Researcher: What surface does this nanobody cover on its target, a PIN domain-containing protein from Cyanobacteriota?

The target sequence: MKVVLDTNIFISGWLWDGRPDQILKLGEIGEINVCASEELLTELAITLSQKKFKLKLQSWGFEVHNLMDGIRNSVEIYSIPKRYFPELRDPNDGIILATAIASQADYIITGDRDLLTLENYENIPILTAIDFLNIYFPGI

The starting nanobody: QVQLVESGGGLVRTGGSLRLSCAASGSGVKIQVTKWYRQAPGLQREWIATIFRYAGKFYASSVEGRFTGSRENEETVYLYLNNLEPEDTAVYYCEVILVNGEPSYWGQGTQVTVSS

Folding the sequences together gives this model.
Amino acid sequence: MKVVLDTNIFISGWLWDGRPDQILKLGEIGEINVCASEELLTELAITLSQKKFKLKLQSWGFEVHNLMDGIRNSVEIYSIPKRYFPELRDPNDGIILATAIASQADYIITGDRDLLTLENYENIPILTAIDFLNIYFPGI
Amino acid sequence: QVQLVESGGGLVRTGGSLRLSCAASGSGVKIQVTKWYRQAPGLQREWIATIFRYAGKFYASSVEGRFTGSRENEETVYLYLNNLEPEDTAVYYCEVILVNGEPSYWGQGTQVTVSS
Repeated sequence: MKVVLDTNIFISGWLWDGRPDQILKLGEIGEINVCASEELLTELAITLSQKKFKLKLQSWGFEVHNLMDGIRNSVEIYSIPKRYFPELRDPNDGIILATAIASQADYIITGDRDLLTLENYENIPILTAIDFLNIYFPGI
Repeated sequence: QVQLVESGGGLVRTGGSLRLSCAASGSGVKIQVTKWYRQAPGLQREWIATIFRYAGKFYASSVEGRFTGSRENEETVYLYLNNLEPEDTAVYYCEVILVNGEPSYWGQGTQVTVSS
């Protein structure tokens, strides 16, 4: 089962206990295959470089690049074409859709309301972390 | 209350191996970061490894290729010490940061002694 996670699912999964944490756990034990692109990972690194996240990582003795190296080793990385998504208000959401199409993902997991409103894109369902886990991994 | 226990130290001959354990106990404990340190007699404490939850593992150059960290579960991390040398003789400590972390927790240390 291939999934694409938005940036906030990654960040929430590392920093806090909750549903995003459970998604990352499934990736670690091989129940799901987390797919990414270089563009998605670049956005993640930029977000983690914001002062509040950078300071938290530094209090643990990390730099952002240390965490990013670990992430790159835990995901499958796909090349994406430059695409225009007229359905989207934010072009950065296009990176998530393009990654999902390029990887032939089974699901997109996001908290982004603009993406969730689409419900589906090119036969790829778009779900919250809560809905995904309740449907496919009940009892977690 | 979170309790942190290191174990697995002992006496080994040069070229031998040990597995150190760092175990956190308490309700709802999830380890975010484990850092391993060692302190030989008369020397400063030296960082040797860092193990992330779901991310990478990082080692000091003095132990890289010989020591390997492994996450067993949410509460327990191992450090495998291979090809031990007398210079590896030290007290080994783990420092743990929990998910939603407060200040770190430290174990009591476990002695590793490598004989010629």

Modeller: A mostly helical one, where the target's hydrophobic Trp14, Trp60, Phe62 and Leu67 lie beside its charged Asp17, Asp21, Lys25 and Glu28. All structures and binding outcomes here are computed, not measured. Numbering is sequential along each chain rather than by an antibody scheme.

Researcher: With K30G in CDR1 and I97V in CDR3, does the binder become less sticky?

Modeller: Yes, it is predicted to be less sticky. Neither this candidate nor the starting design can be placed reliably on the target, so contacts cannot explain why. The start remains the baseline, our best design so far.

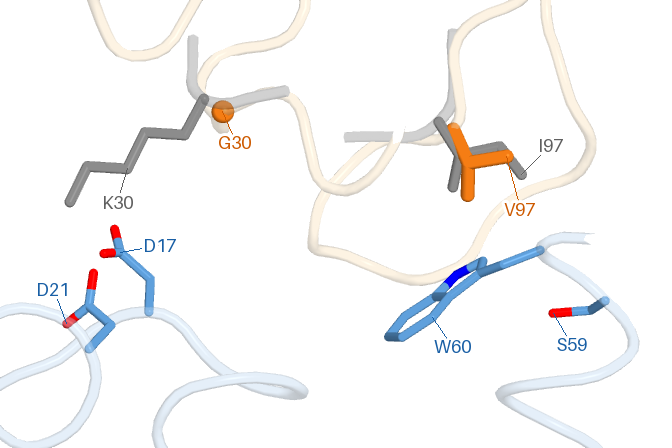
K30G and I97V near target Asp17, Asp21 and Trp60, with old side chains gray, new ones orange and target residues blue. The close-ups each come from a single predicted structure, whose polar contacts are dashed; the text follows the consensus of the predictions, so the two can differ.

Researcher: With A55N and G56V in CDR2, does it still hold on as well?

Modeller: Yes, and even better, by prediction. A defined pose appears: the backbone of binder Asn55 hydrogen-bonds to target Glu28, and Val56 rests against target Trp14, Leu67 and Gly70. Valine offers hydrophobic surface that glycine lacks, though either replacement could be responsible. Both enter the baseline.

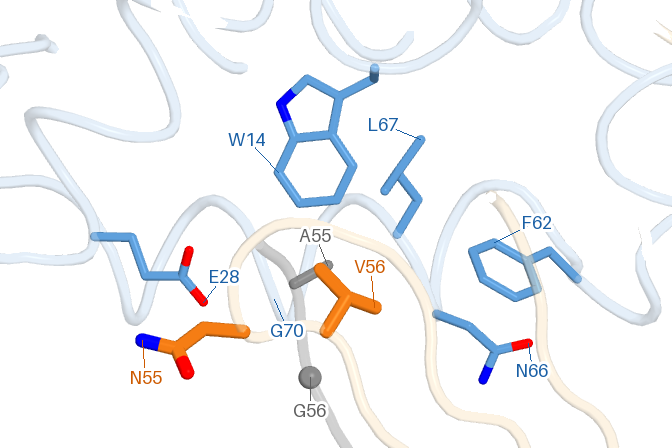
A55N and G56V with target Trp14, Glu28, Leu67 and Gly70.

Researcher: Would F52D with V56G, both in CDR2, be a gain or a loss?

Modeller: A large predicted loss. Binder Phe52 nestles among target Trp14, Trp60, Phe62 and Leu67. Putting a charge there while removing Val56's side chain probably strips away the hydrophobic anchor, and no reliable pose remains.

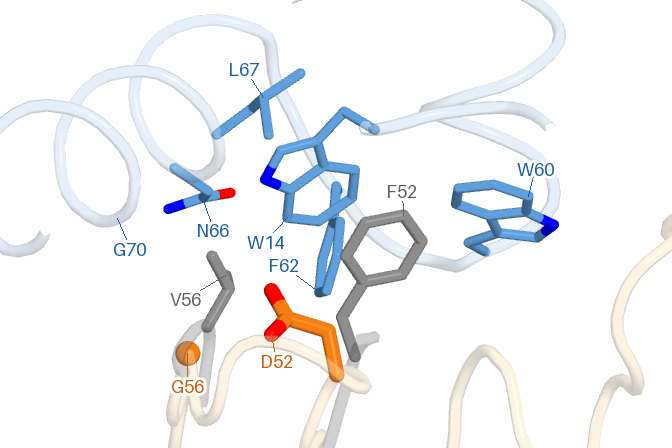
F52D and V56G with target Trp14, Trp60, Phe62 and Leu67.

Researcher: Do R53Y and Y54Q, in the same loop, hurt binding?

Modeller: Yes, they hurt predicted binding badly. Binder Arg53 forms a salt bridge with target Asp21, while Tyr54 hydrogen-bonds to that aspartate and lies along target Leu24, Lys25 and Glu28. The candidate has no dependable placement, and the two effects cannot be separated.

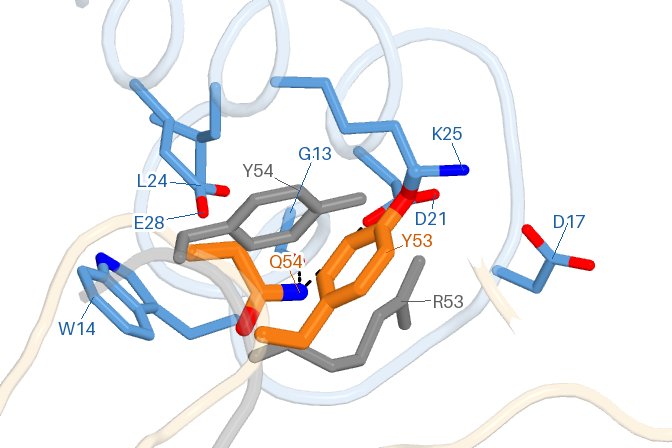
R53Y and Y54Q with target Asp21, Leu24, Lys25 and Glu28.

Researcher: Do F52Y and R53V make the binder less sticky?

Modeller: Yes, less sticky as modelled, with an uncertain pose. Tyrosine brings a hydroxyl to the hydrophobic patch, and valine cannot pair with target Asp21. Either could be costly.

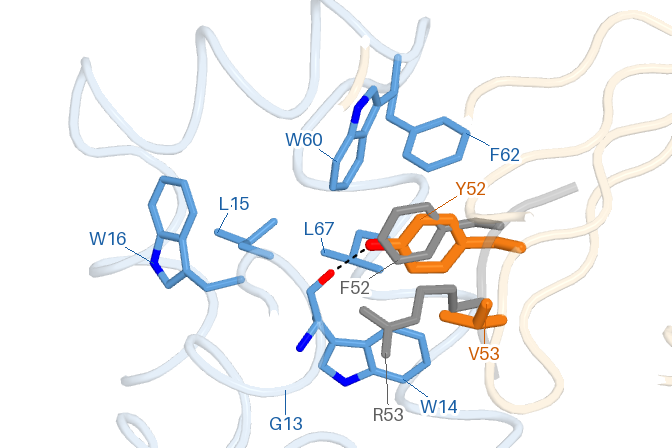
F52Y and R53V with target Trp14, Trp60, Phe62 and Leu67.

Researcher: Does the candidate with R53Y and Y54L hold on as well as the baseline?

Modeller: No, it is expected to hold on less well. Its placement is unclear, but losing both the charge and the hydroxyl suited to target Asp21 is a plausible cause.

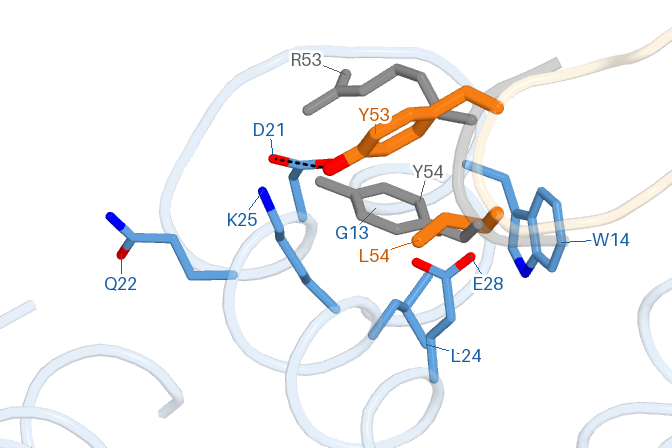
R53Y and Y54L with target Asp21, Leu24, Lys25 and Glu28.

Researcher: Would F52L alone be a gain or a loss?

Modeller: Neither, by prediction. Leucine keeps target Trp14, Trp60 and Phe62 but misses Leu67, and binder Arg53 stops packing against target Asp21. Position 52 seems to need hydrophobic bulk more than a ring. The baseline stays.

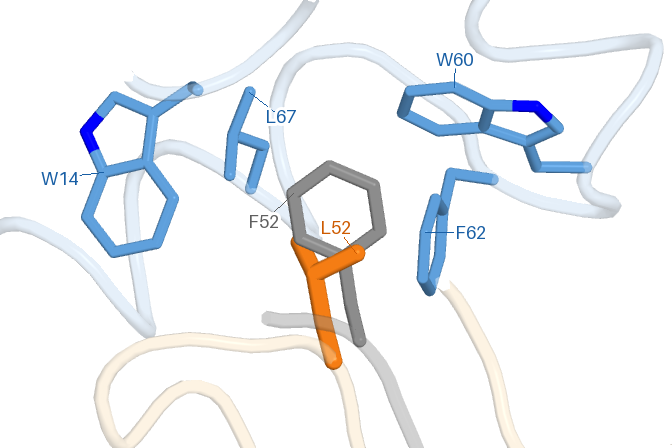
F52L with target Trp14, Trp60, Phe62 and Leu67.

Researcher: Does N55K hurt binding?

Modeller: Yes, it hurts computed binding, and the pose becomes uncertain. Binder Asn55 reaches target Glu28 through its backbone, which lysine also has, so that contact doesn't explain the loss.

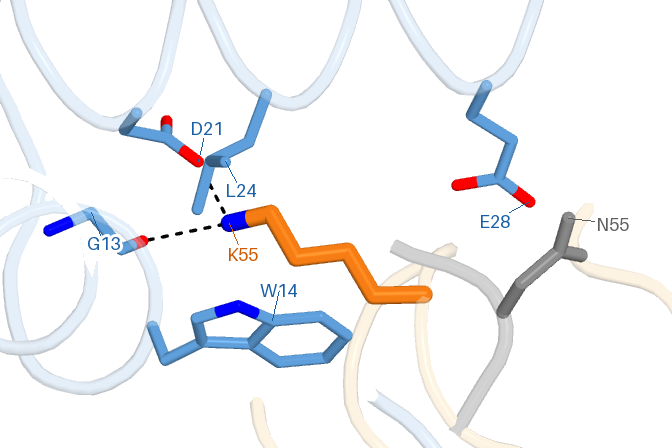
N55K with target Trp14, Asp21, Leu24 and Glu28.

Researcher: With K35Y in CDR1 and R53H, does the binder become less sticky?

Modeller: Yes, predicted stickiness falls, and no clear pose emerges. Binder Lys35 only grazes target Trp60 and Gly61. The shorter, mostly neutral histidine probably cannot keep arginine's salt bridge to target Asp21, though tyrosine's bulk may matter too.

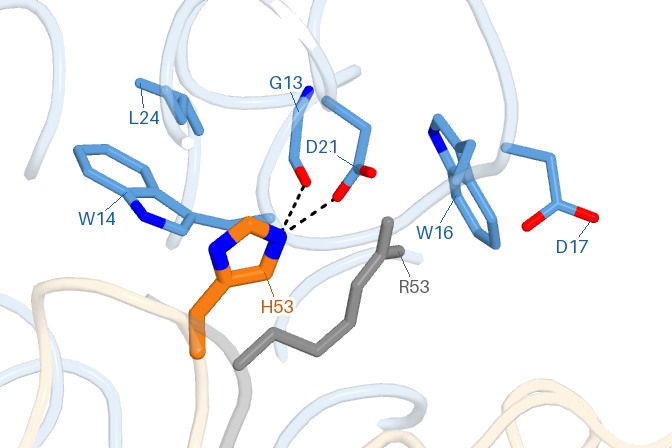
R53H with target Trp14, Asp17, Asp21 and Leu24.

Researcher: Does it hold on as well with Y54L alone?

Modeller: Yes, about as well in the prediction. Leucine gives up the hydrogen bonds to target Asp21 and lies against Trp14, Leu24 and Lys25. Binder Arg53 trades packing on Asp21 for a hydrogen bond to target Trp14's backbone, and binder Asn55 loses its bond to Glu28. This tolerance points to R53Y as the liability when the two are paired. The baseline stays.

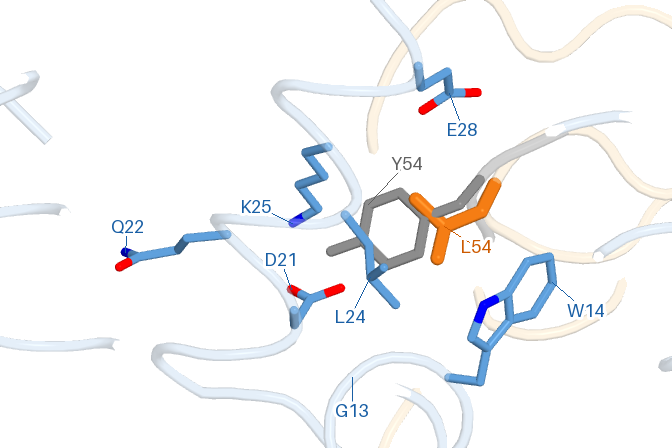
Y54L with target Trp14, Asp21, Leu24 and Lys25.

Researcher: Would F58K in CDR2 with V99K in CDR3 be a gain or a loss?

Modeller: A predicted gain, and both join the baseline. Binder Lys58 keeps target Phe62, loses Asn66 and hydrogen-bonds to Gly61's backbone. Where valine simply touches target Asp17, Lys99 adds a salt bridge to Asp21, a hydrogen bond to Gly13's backbone and packing on Trp16. Positive charge plausibly suits this acidic patch, though neither lysine is tested alone. Binder Arg53 also gains target Trp14, Glu28 and a bond to Asp21's backbone, while binder Tyr54 loses its bonds to Asp21.

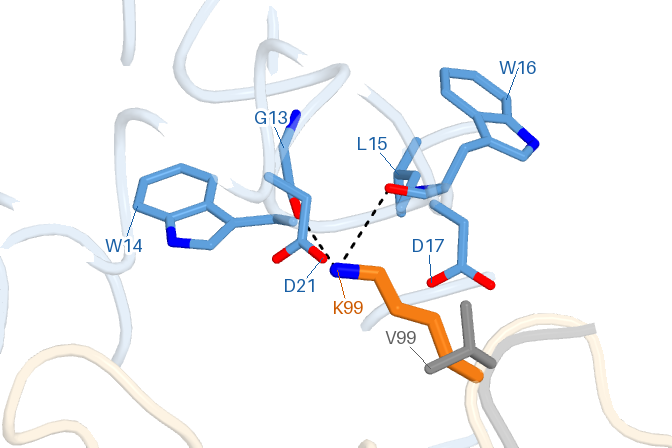
V99K with target Gly13, Trp16, Asp17 and Asp21.

Researcher: Do Y54S and K58T hurt binding?

Modeller: Yes, modelled binding weakens. In this baseline, binder Tyr54 spans target Phe10, Leu24, Glu28, Ile71 and Ser74, whereas serine merely brushes Glu28. Threonine keeps target Phe62 but loses the Gly61 bond, and binder Lys99 lets go of target Gly13 and Trp16. The new side chains may be too short.

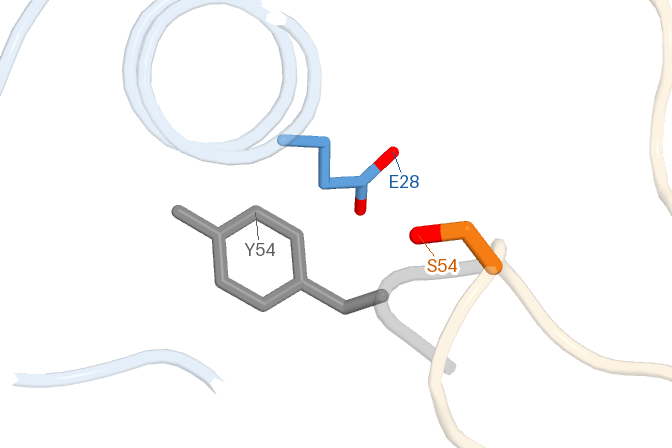
Y54S beside target Glu28, with the old binder laid onto the new pose.

Researcher: With F52N, plus N100Y in CDR3, is the binder less sticky?

Modeller: Yes, far less sticky by prediction, with no trustworthy pose. Binder Asn100 only skims target Trp16 and Asp17, while Phe52 sits against target Trp14, Trp60 and Phe62. A polar amide among those rings is the likelier problem, though N100Y could contribute.

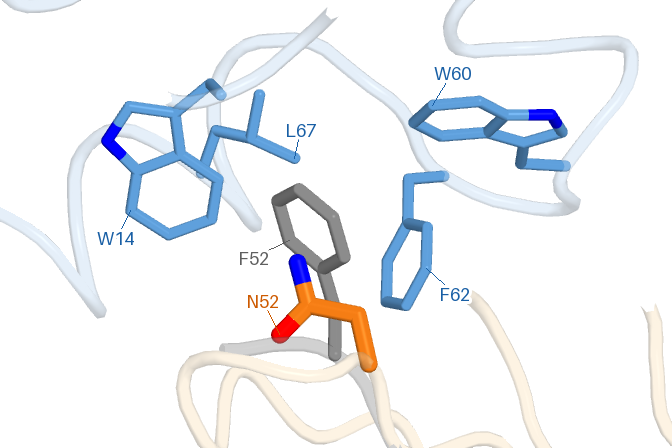
F52N with target Trp14, Trp60, Phe62 and Leu67.

Researcher: Does it still hold on as well with T50M and F52L in CDR2?

Modeller: Yes, and even better as modelled, so both carry forward. Binder Met50 keeps threonine's contact with target Phe62 and adds Gly61. Leu52 keeps target Trp60 and Phe62, exchanging Trp14 for Leu67. The pair may fit the hydrophobic patch more closely. F52L's neutral result hints that methionine matters, but it comes from a different baseline.

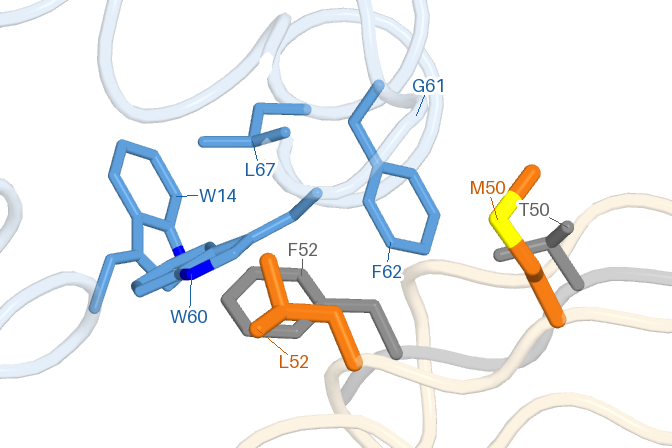
T50M and F52L with target Trp60, Gly61, Phe62 and Leu67.

Researcher: Would M50T with N55P be a gain or a loss?

Modeller: A large computed loss. Binder Asn55 now hydrogen-bonds to target Ser74 and Gly70's backbone; proline touches both, plus Trp14, but cannot donate a hydrogen bond. Threonine gives up target Gly61, and binder Leu52 loses target Leu67. Lost bonds, a stiffer loop and thinner packing could all contribute.

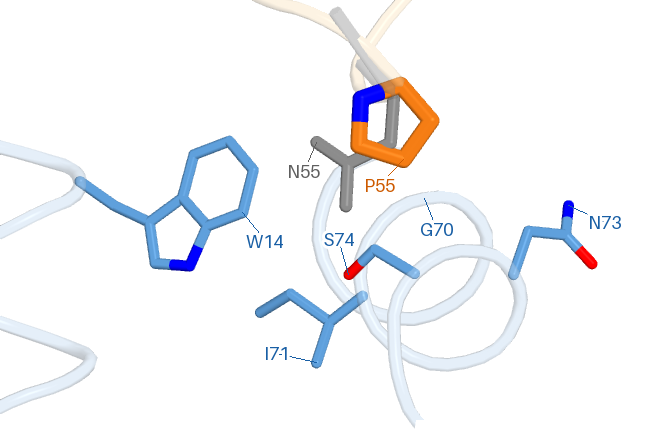
N55P with target Trp14, Gly70 and Ser74.

Researcher: Does Y54Q alone hurt binding?

Modeller: No, it is predicted to help, and it enters the baseline. Tyrosine here leans only on target Glu28, as does glutamine, so the benefit may be indirect. Binder Arg53 gains contact with Glu28, and the binder's framework Glu74 forms a salt bridge with target Lys25, although binder Lys99 also comes near that positive charge.

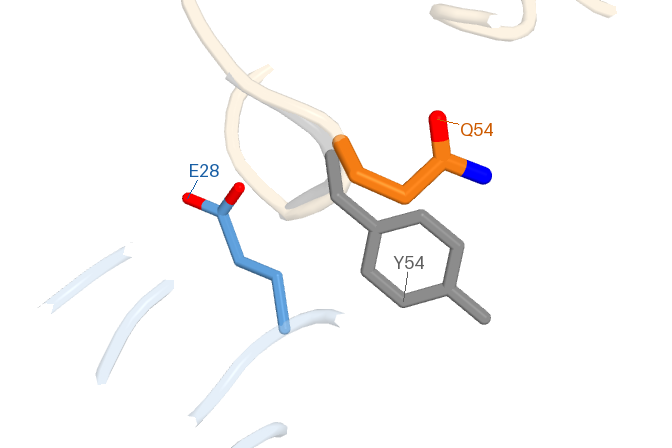
Y54Q beside target Glu28.

Researcher: With K30V, does the binder become less sticky?

Modeller: Yes, much less sticky in the prediction. Binder Lys30 packs against target Asp17 and forms a salt bridge with it, while valine finds no lasting contact. Binder Arg53 also slips off target Glu28. That charge pair appears important, which would fit the loss with K30G and I97V too.

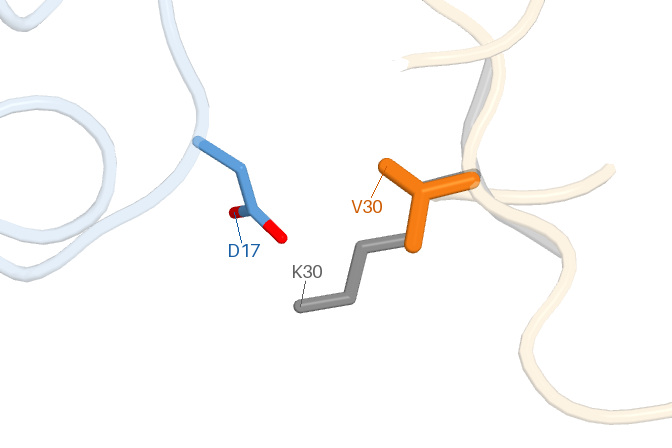
K30V beside target Asp17.

Researcher: Which design is best overall?

Modeller: The one carrying T50M, F52L, Y54Q, A55N, G56V, F58K and V99K. It is predicted to bind far better than the start, with a confidently modelled interface.

Its sequence: QVQLVESGGGLVRTGGSLRLSCAASGSGVKIQVTKWYRQAPGLQREWIAMILRQNVKKYASSVEGRFTGSRENEETVYLYLNNLEPEDTAVYYCEVILKNGEPSYWGQGTQVTVSS

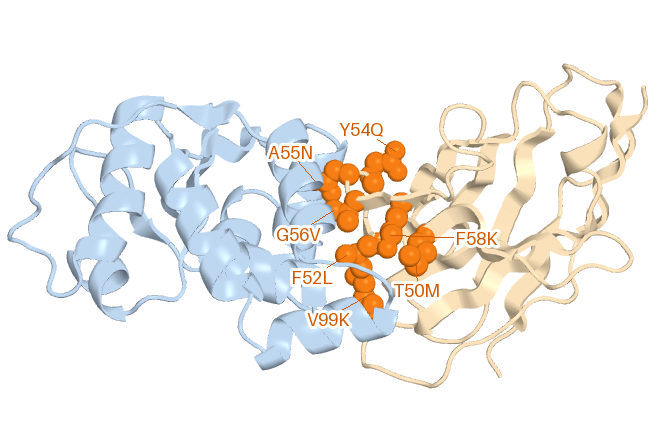
The final complex, with the target pale blue, the binder pale orange and side chains that differ from the start as orange spheres.

Researcher: What does this target want from a binder?

Modeller: The predictions favor hydrophobic side chains over target Trp60, Phe62 and Leu67: binder Met50, leucine or phenylalanine at 52, and Val56, supported by Val33 and Ile97. They also favor long, positive side chains at the acidic patch, with binder Lys30 meeting target Asp17, Arg53 bridging target Asp21 and Glu28, and Lys99 pairing with target Asp21. At the edges, binder Asn55 and Lys58 hydrogen-bond to target Ser74 and Gly61's backbone, respectively. Binder position 54 is more forgiving, tolerating leucine in one background and preferring glutamine to tyrosine in another.

The predictions argue against removing the binder's charge at 30 or putting lysine at 55. On the evidence of paired replacements only, they also disfavor polar residues at 52, losing Arg53, proline at 55, and shortening 54 and 58 together.